Student: The target is the ribosomal subunit interface protein from Bacillales: MIRFEIHGDNLTITDAIRNYIEEKIGKLERYFNDVPNAVAHVKVKTYSNSATKIEVTIPLKNVTLRAEERNDDLYAGIDLINNKLERQVSKI

The starting nanobody, numbered sequentially along its chain, is: QVQLQESGGGLVQPGGSLRLSCAASGSDFSRYLMGWYRQAPGKQREQVATIRNERYIYYADSVKGRFTISRDNAKNTVYLQMNSLKPEDTAVYYCNAEDSFGRYAGQESWGQGTQVTVSS

The predicted pose of the binder on its target:
């Protein structure tokens, strides 16, 4: 199971945001060859005059997956992060 | 700012069905993540279902296969079709709109709620 540590900077991490992140990124677990204690570190930040920035870091046994995305739409940003992470894990 | 008004609650027997509606007014409806939440007496409010678009729909495990969320952006309305209702579905159901855009991300608007009672 992937455990999630989700931190918001200048926004509240609502149930909807948390579930979206966990549903999307949690599916990457299927690529981890049953690594039972992976932790996804998620940082979400809003800017007063700019987009949302999302950073995800997942330390694994022999590699650390990491992606960043800046997007006007928070949920679109999470989707792009997941695509980036999926590409990384598929190369292992 | 968006204002939300729920309707469609009521008393229904176990195994019955209800359809909840939530009408939104004000801002750009299509950019909001829309959802239904519920709160039973003495319990914490819980997420029931959320919909962003056709490609992202979430259901709580307790309602999968029985409830269907949908939205009609032309009518600024979100729906919850509730089938095979059980006594444990008894709660006040709240509509929620969450902004996803820029500095407004995570800002929520809530309806006043509609009571659903499942009892024989």
């Amino acid at each position: 199971m992937i455990r999630f540590e989700i931190h918001g900077d200048n926004l509240t991490i609502t149930d909807a945001i948390r579930n979206y992140i966990e549903e999307k990124i949690g599916k990457l677990e299927r690529y981890f060859n049953d690594v039972p204690n992976a932790v996804a570190h998620v940082k979400v930040k809003t800017y007063s005059n700019s987009a949302t920035k999302i950073e995800v870091t997942i330390p694994l046994k022999n590699v650390t997956l990491r992606a960043e995305e800046r997007n006007d739409d928070l949920y679109a940003g999470i989707d792009l992060i997941n695509n980036k992470l999926e590409r990384q894990v598929s190369k292992i | 700012q968006v204002q939300l008004q729920e309707s469609g609650g009521g008393l229904v027997q176990p195994g019955g069905s209800l359809r909840l509606s939530c009408a939104a007014s004000g801002s750009d409806f299509s950019r909001y993540l829309m959802g239904w939440y519920r709160q039973a007496p003495g319990k914490q409010r819980e997420q029931v279902a959320t919909i962003r678009n056709e490609r992202y729909i979430y259901y709580a495990d307790s309602v999968k296969g029985r409830f269907t969320i949908s939205r009609d952006n032309a009518k600024n309305t979100v729906y919850l079709q509730m089938n095979s209702l059980k006594p444990e579905d008894t709660a006040v159901y709240y509509c929620n709109a969450e902004d996803s855009f820029g500095r407004y991300a995570g800002q929520e608007s809530w309806g006043q709620g509609t009571q659903v009672t499942v009892s024989s």

Tutor: All structures and changes in binding here are computed predictions, with no measurement to confirm them.

Student: What does F101T do in the binder's CDR3?

Tutor: It is predicted to be harmless, with no real gain. F101 rests against target D72 and D73, whereas threonine only grazes D72. Binder R52 also loses its bonds to target Y20 and D79. The ring seems dispensable, but the starting design stays.

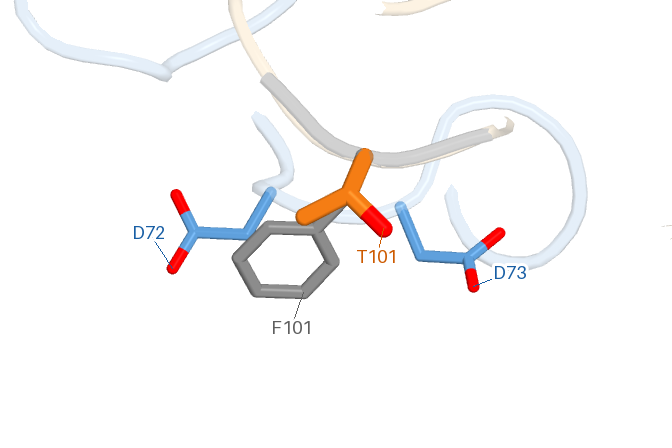
F101T beside target D72 and D73, with the old side chain gray, the new one orange and target residues blue. In every panel, a dashed line is a polar contact in that particular model; the text counts only contacts that most of the models share.

Student: And Y58W, in CDR2?

Tutor: This mutant ranks better and becomes the best design so far. Both rings lie against N19 and E23 on a target helix. The partners are unchanged, so the gain may come from tryptophan's broader face covering them more fully.

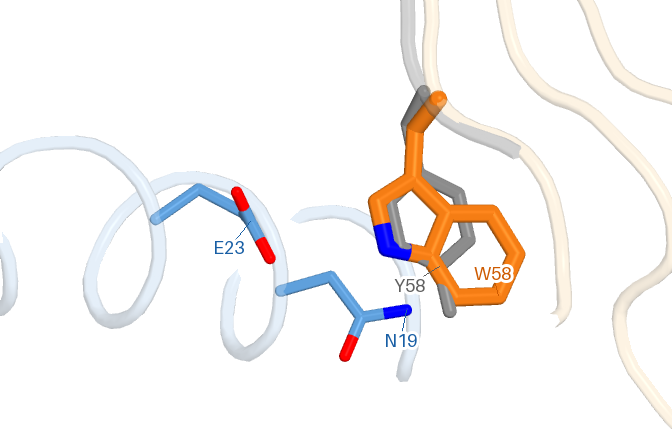
Y58W with target N19 and E23.

Student: What about R52F, also in CDR2?

Tutor: The calculation disfavors it. R52 forms salt bridges with target D73 and D79, hydrogen-bonds to Y20 and touches Y75. Phenylalanine keeps only the Y75 contact, and binder S100 loses its hydrogen bond to D73. This acidic patch probably prefers a positive charge.

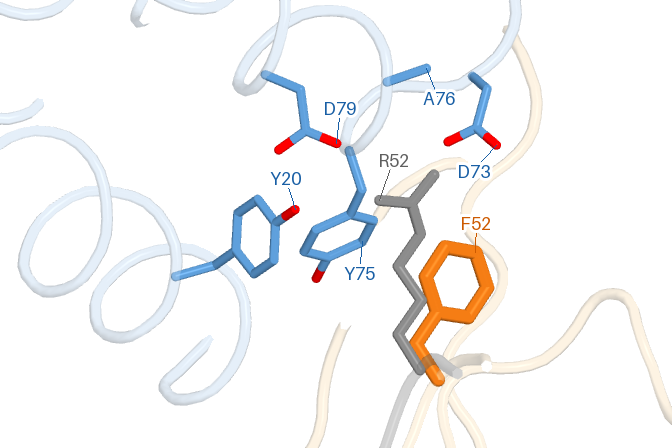
R52F with target Y20, D73, Y75, A76 and D79.

Student: How does A105P fare in CDR3?

Tutor: It ranks far worse. Alanine sits against target L74, while proline meets T46 instead. Proline restricts the backbone, so it may bend the loop away from a useful hydrophobic contact.

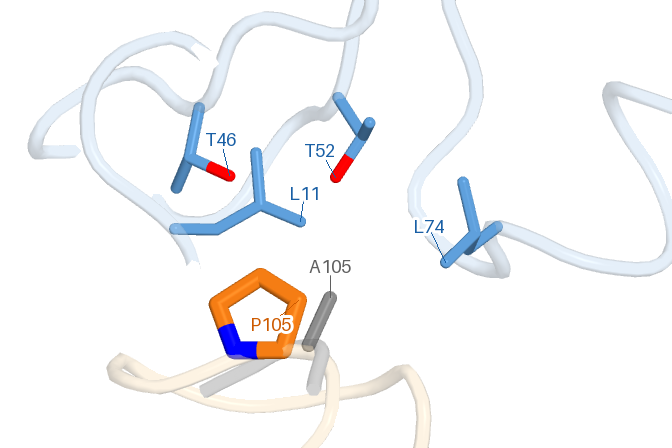
A105P with target L11, T46, T52 and L74.

Student: Suppose we combine Y56M/F101Q/E108Q.

Tutor: The combination is predicted to be helpful and becomes the best design so far. In CDR2, M56 keeps tyrosine's contact with target Y20 and adds Y75. In CDR3, Q101 hydrogen-bonds to target D73, which phenylalanine's side chain cannot do, and Q108 touches T14 as glutamate did.

Binder W58 gains a hydrogen bond to target E23, and framework Q47 settles against A16, although R52 loses target Y20 and Y75. No single substitution can take the credit.

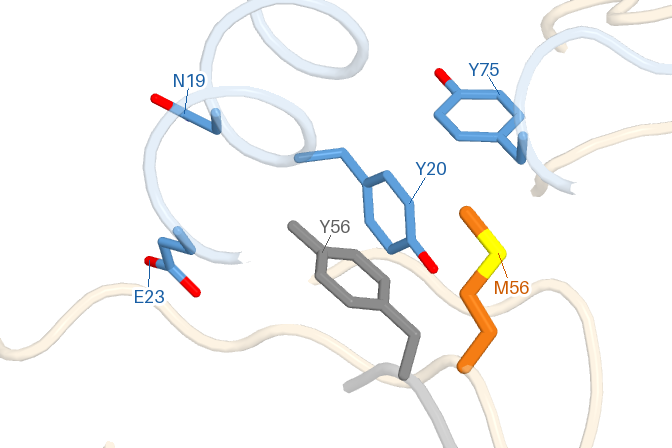
Y56M with target N19, Y20, E23 and Y75.

Student: What does R52F do on this new background?

Tutor: Here it is computed to be strongly unfavorable. The salt bridge to target D73 gives way to a ring simply lying against the carboxylate, and binder Q47 loses target A16. Again, the charge appears to matter.

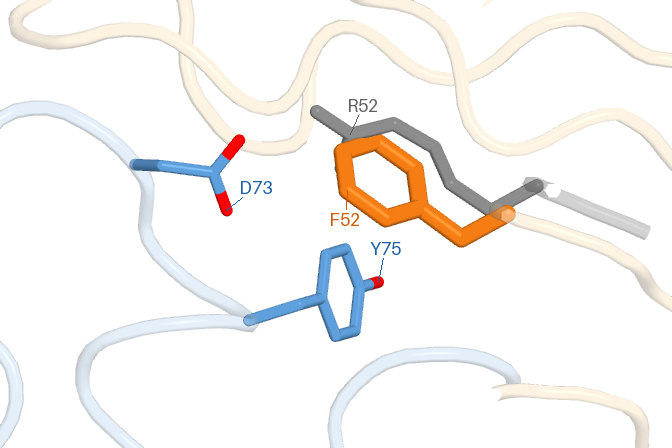
R52F with target D73 and Y75.

Student: And R103T, in CDR3?

Tutor: That mutant is expected to be a weaker binder. Arginine touches target S48 and hydrogen-bonds to its backbone. Threonine still touches it but loses the bond, perhaps for lack of reach. The backbone of binder G102 also loses its hydrogen bond to target T52.

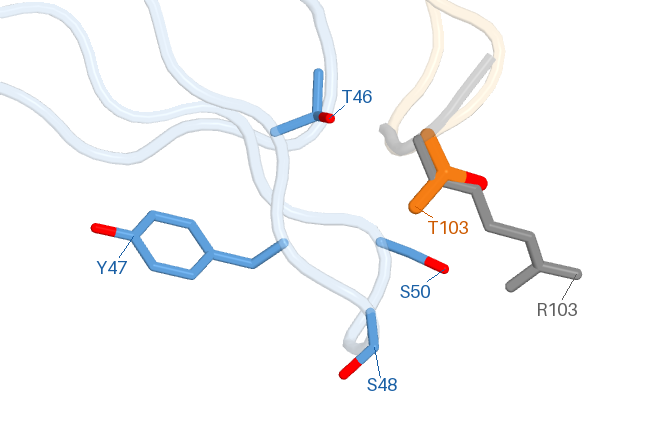
R103T with target T46, Y47, S48 and S50.

Student: What happens with R52W/W58K?

Tutor: The calculation strongly disfavors the pair. W52 lies against target Y20, D73 and Y75 but cannot keep the D73 salt bridge. K58 forms a salt bridge with target E23 but gives up N19. Binder Q47 and M56 also lose target A16 and Y75, respectively. The damage fits the earlier R52 replacements, though either substitution could contribute.

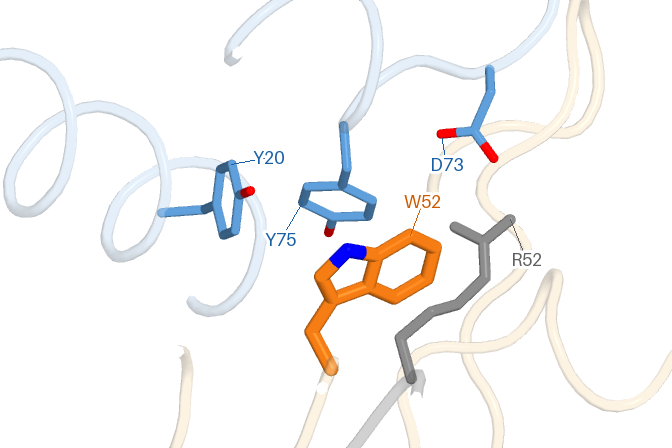
R52W with target Y20, D73 and Y75.

Student: How about E98T, in CDR3?

Tutor: It ranks far worse, and no reliable bound structure emerges. E98 hydrogen-bonds to target T14 and Y75, linking a loop and a helix. Threonine is probably too short to span them.

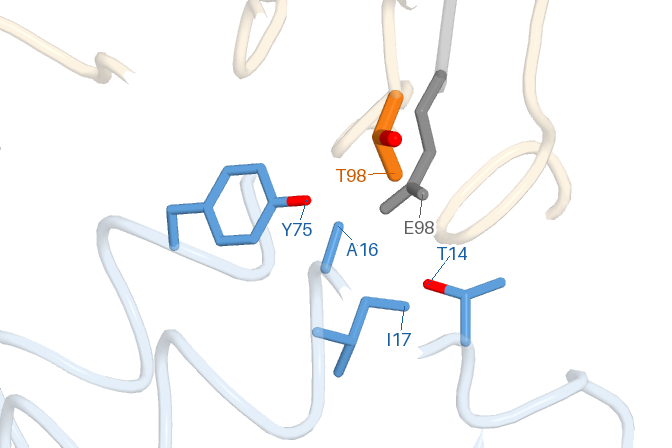
E98T with target T14, A16, I17 and Y75.

Student: What is the prediction for G102V, in the same binder loop?

Tutor: It is predicted to be very harmful, and the model cannot place the binder with confidence. G102 uses its backbone to hydrogen-bond to target T52 and the backbone of D72. Valine branches right next to the backbone and may crowd that close approach.

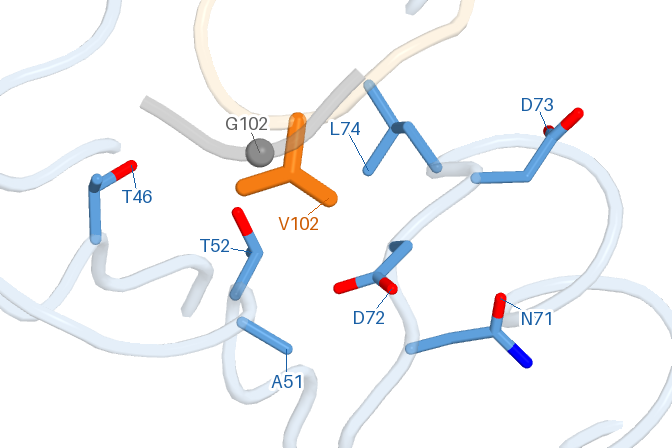
G102V with target T46, A51, T52, N71, D72, D73 and L74.

Student: And G102I?

Tutor: This too is computed to be strongly unfavorable. Isoleucine keeps the backbone bond to target D72 and nestles against T52, I54 and L74, while binder M56 gains target D79. But the T52 hydrogen bond disappears, binder E98 loses its bond to Y75, and Q101 lets go of D73. Fitting in the branched side chain seems to disturb the loop's polar contacts.

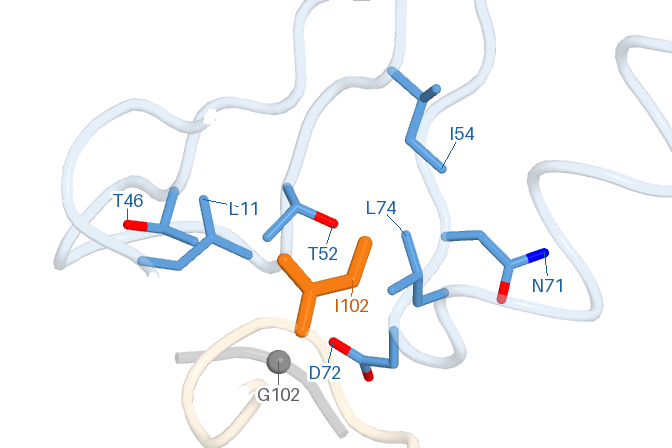
G102I with target L11, T46, T52, I54, N71, D72 and L74.

Student: What does S100Y do in CDR3?

Tutor: It ranks about level, so S100 stays. Tyrosine keeps the backbone pairing with target L74 and the contact with Y75, but rests on D73 where serine made a hydrogen bond. Binder Q101 also loses D73. The ring's extra surface may offset those losses.

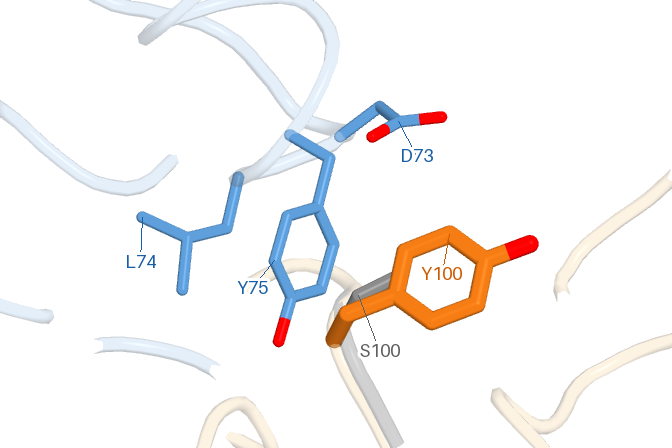
S100Y with target D73, L74 and Y75.

Student: And G106W, further along CDR3?

Tutor: The mutant is expected to be a much weaker binder, with no dependable docking arrangement. Glycine just brushes target T12, T14 and I17. Tryptophan may not fit there, or the loop may need glycine's flexibility.

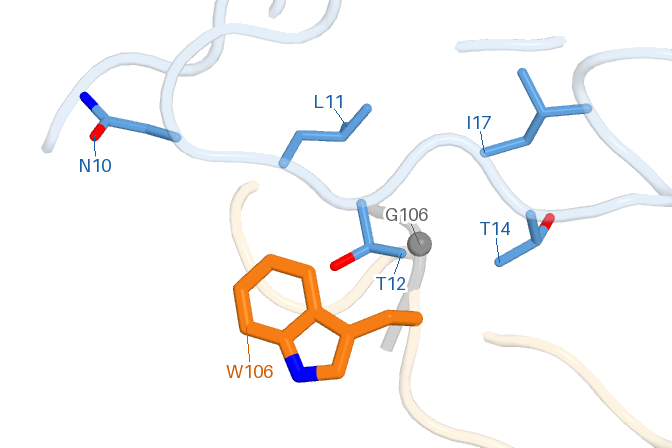
G106W with target N10, L11, T12, T14 and I17.

Student: How does S100K compare?

Tutor: It is disfavored by the calculation. Lysine replaces serine's hydrogen bond to target D73 with a salt bridge and keeps L74 and Y75. Binder R52 gains target Y75, A76 and a salt bridge to D79. Q101 loses D73, but that also happens with S100Y, so the contacts do not explain the drop.

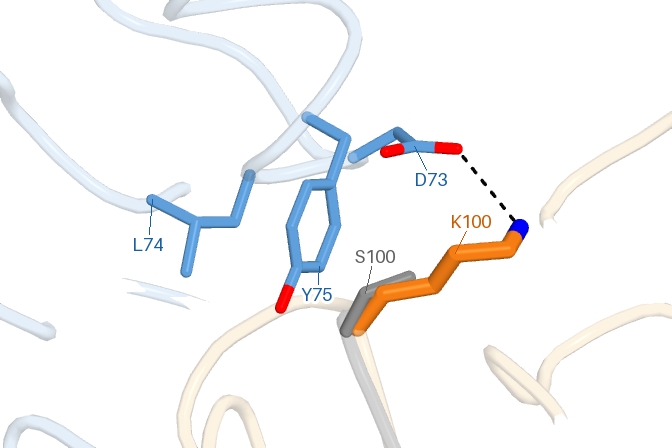
S100K with target D73, L74 and Y75.

Student: What about L33E/S100G/R103M?

Tutor: Together they rank far worse, leaving the binder's placement uncertain. In CDR1, L33 lies against target Y75, where glutamate would bring a charge. Glycine removes the hydroxyl that bonds to target D73, and methionine cannot make arginine's bond to the S48 backbone. Any of these could be responsible.

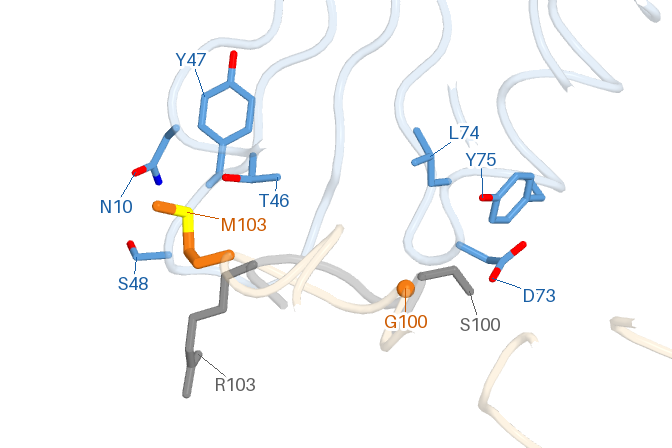
S100G/R103M laid onto the earlier design's pose, with target N10, T46, Y47, S48, D73, L74 and Y75.

Student: And M56I/G102R?

Tutor: The calculation strongly favors this mutant, making it the best design so far. I56 keeps methionine's contacts with target Y20 and Y75 and adds D79. R102 preserves glycine's backbone bonds to target T52 and D72, while adding a salt bridge to D72, a hydrogen bond to the N49 backbone and contact with S50. Framework K64 also gains a salt bridge to target E23.

Unlike valine and isoleucine, arginine is unbranched near the backbone, which may let it reach polar partners without upsetting the loop. Still, neither substitution appears alone, so the credit cannot be divided.

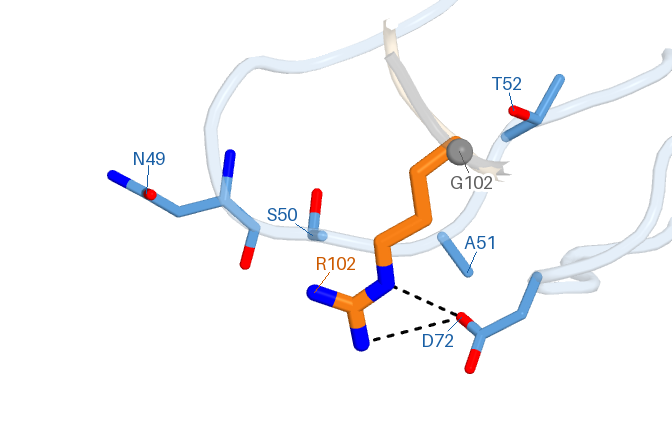
G102R with target N49, S50, A51, T52 and D72.

Student: Which design is best overall?

Tutor: That one, which carries Y56I/Y58W/F101Q/G102R/E108Q. It ranks far better than the start, with a confidently predicted interface: QVQLQESGGGLVQPGGSLRLSCAASGSDFSRYLMGWYRQAPGKQREQVATIRNERIIWYADSVKGRFTISRDNAKNTVYLQMNSLKPEDTAVYYCNAEDSQRRYAGQQSWGQGTQVTVSS

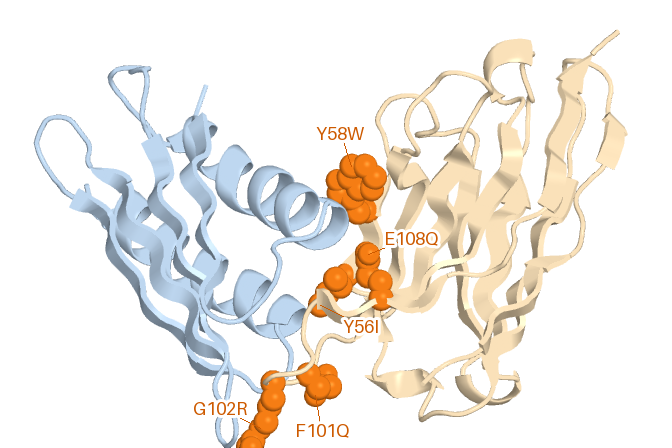
The final complex, with the target pale blue, the binder pale orange and side chains that differ from the start as orange spheres.

Student: So what does this target want from a binder?

Tutor: The predictions favor a CDR3 that pairs its backbone with target D72 and L74 through binder positions 102 and 100. Around those acidic and polar target loops, they favor R52 facing D73 and R103 reaching S48, along with E98 linking target T14 and Y75. Against the target's helices, they favor a broad ring at binder 58 over N19 and E23.

The best design also has hydrophobic L33 and I56 against target Y75, Q101 bonding to D73 and R102 pairing with D72, though the evidence for these comes from combined substitutions. Binder 100 accepts serine or tyrosine, and 101 does not need its ring.

The predictions argue against aromatics at binder 52, threonine at 98 or 103, valine or isoleucine at 102, proline at 105 and tryptophan at 106. Lysine at 100 also ranks worse, so an added salt bridge does not guarantee a better design.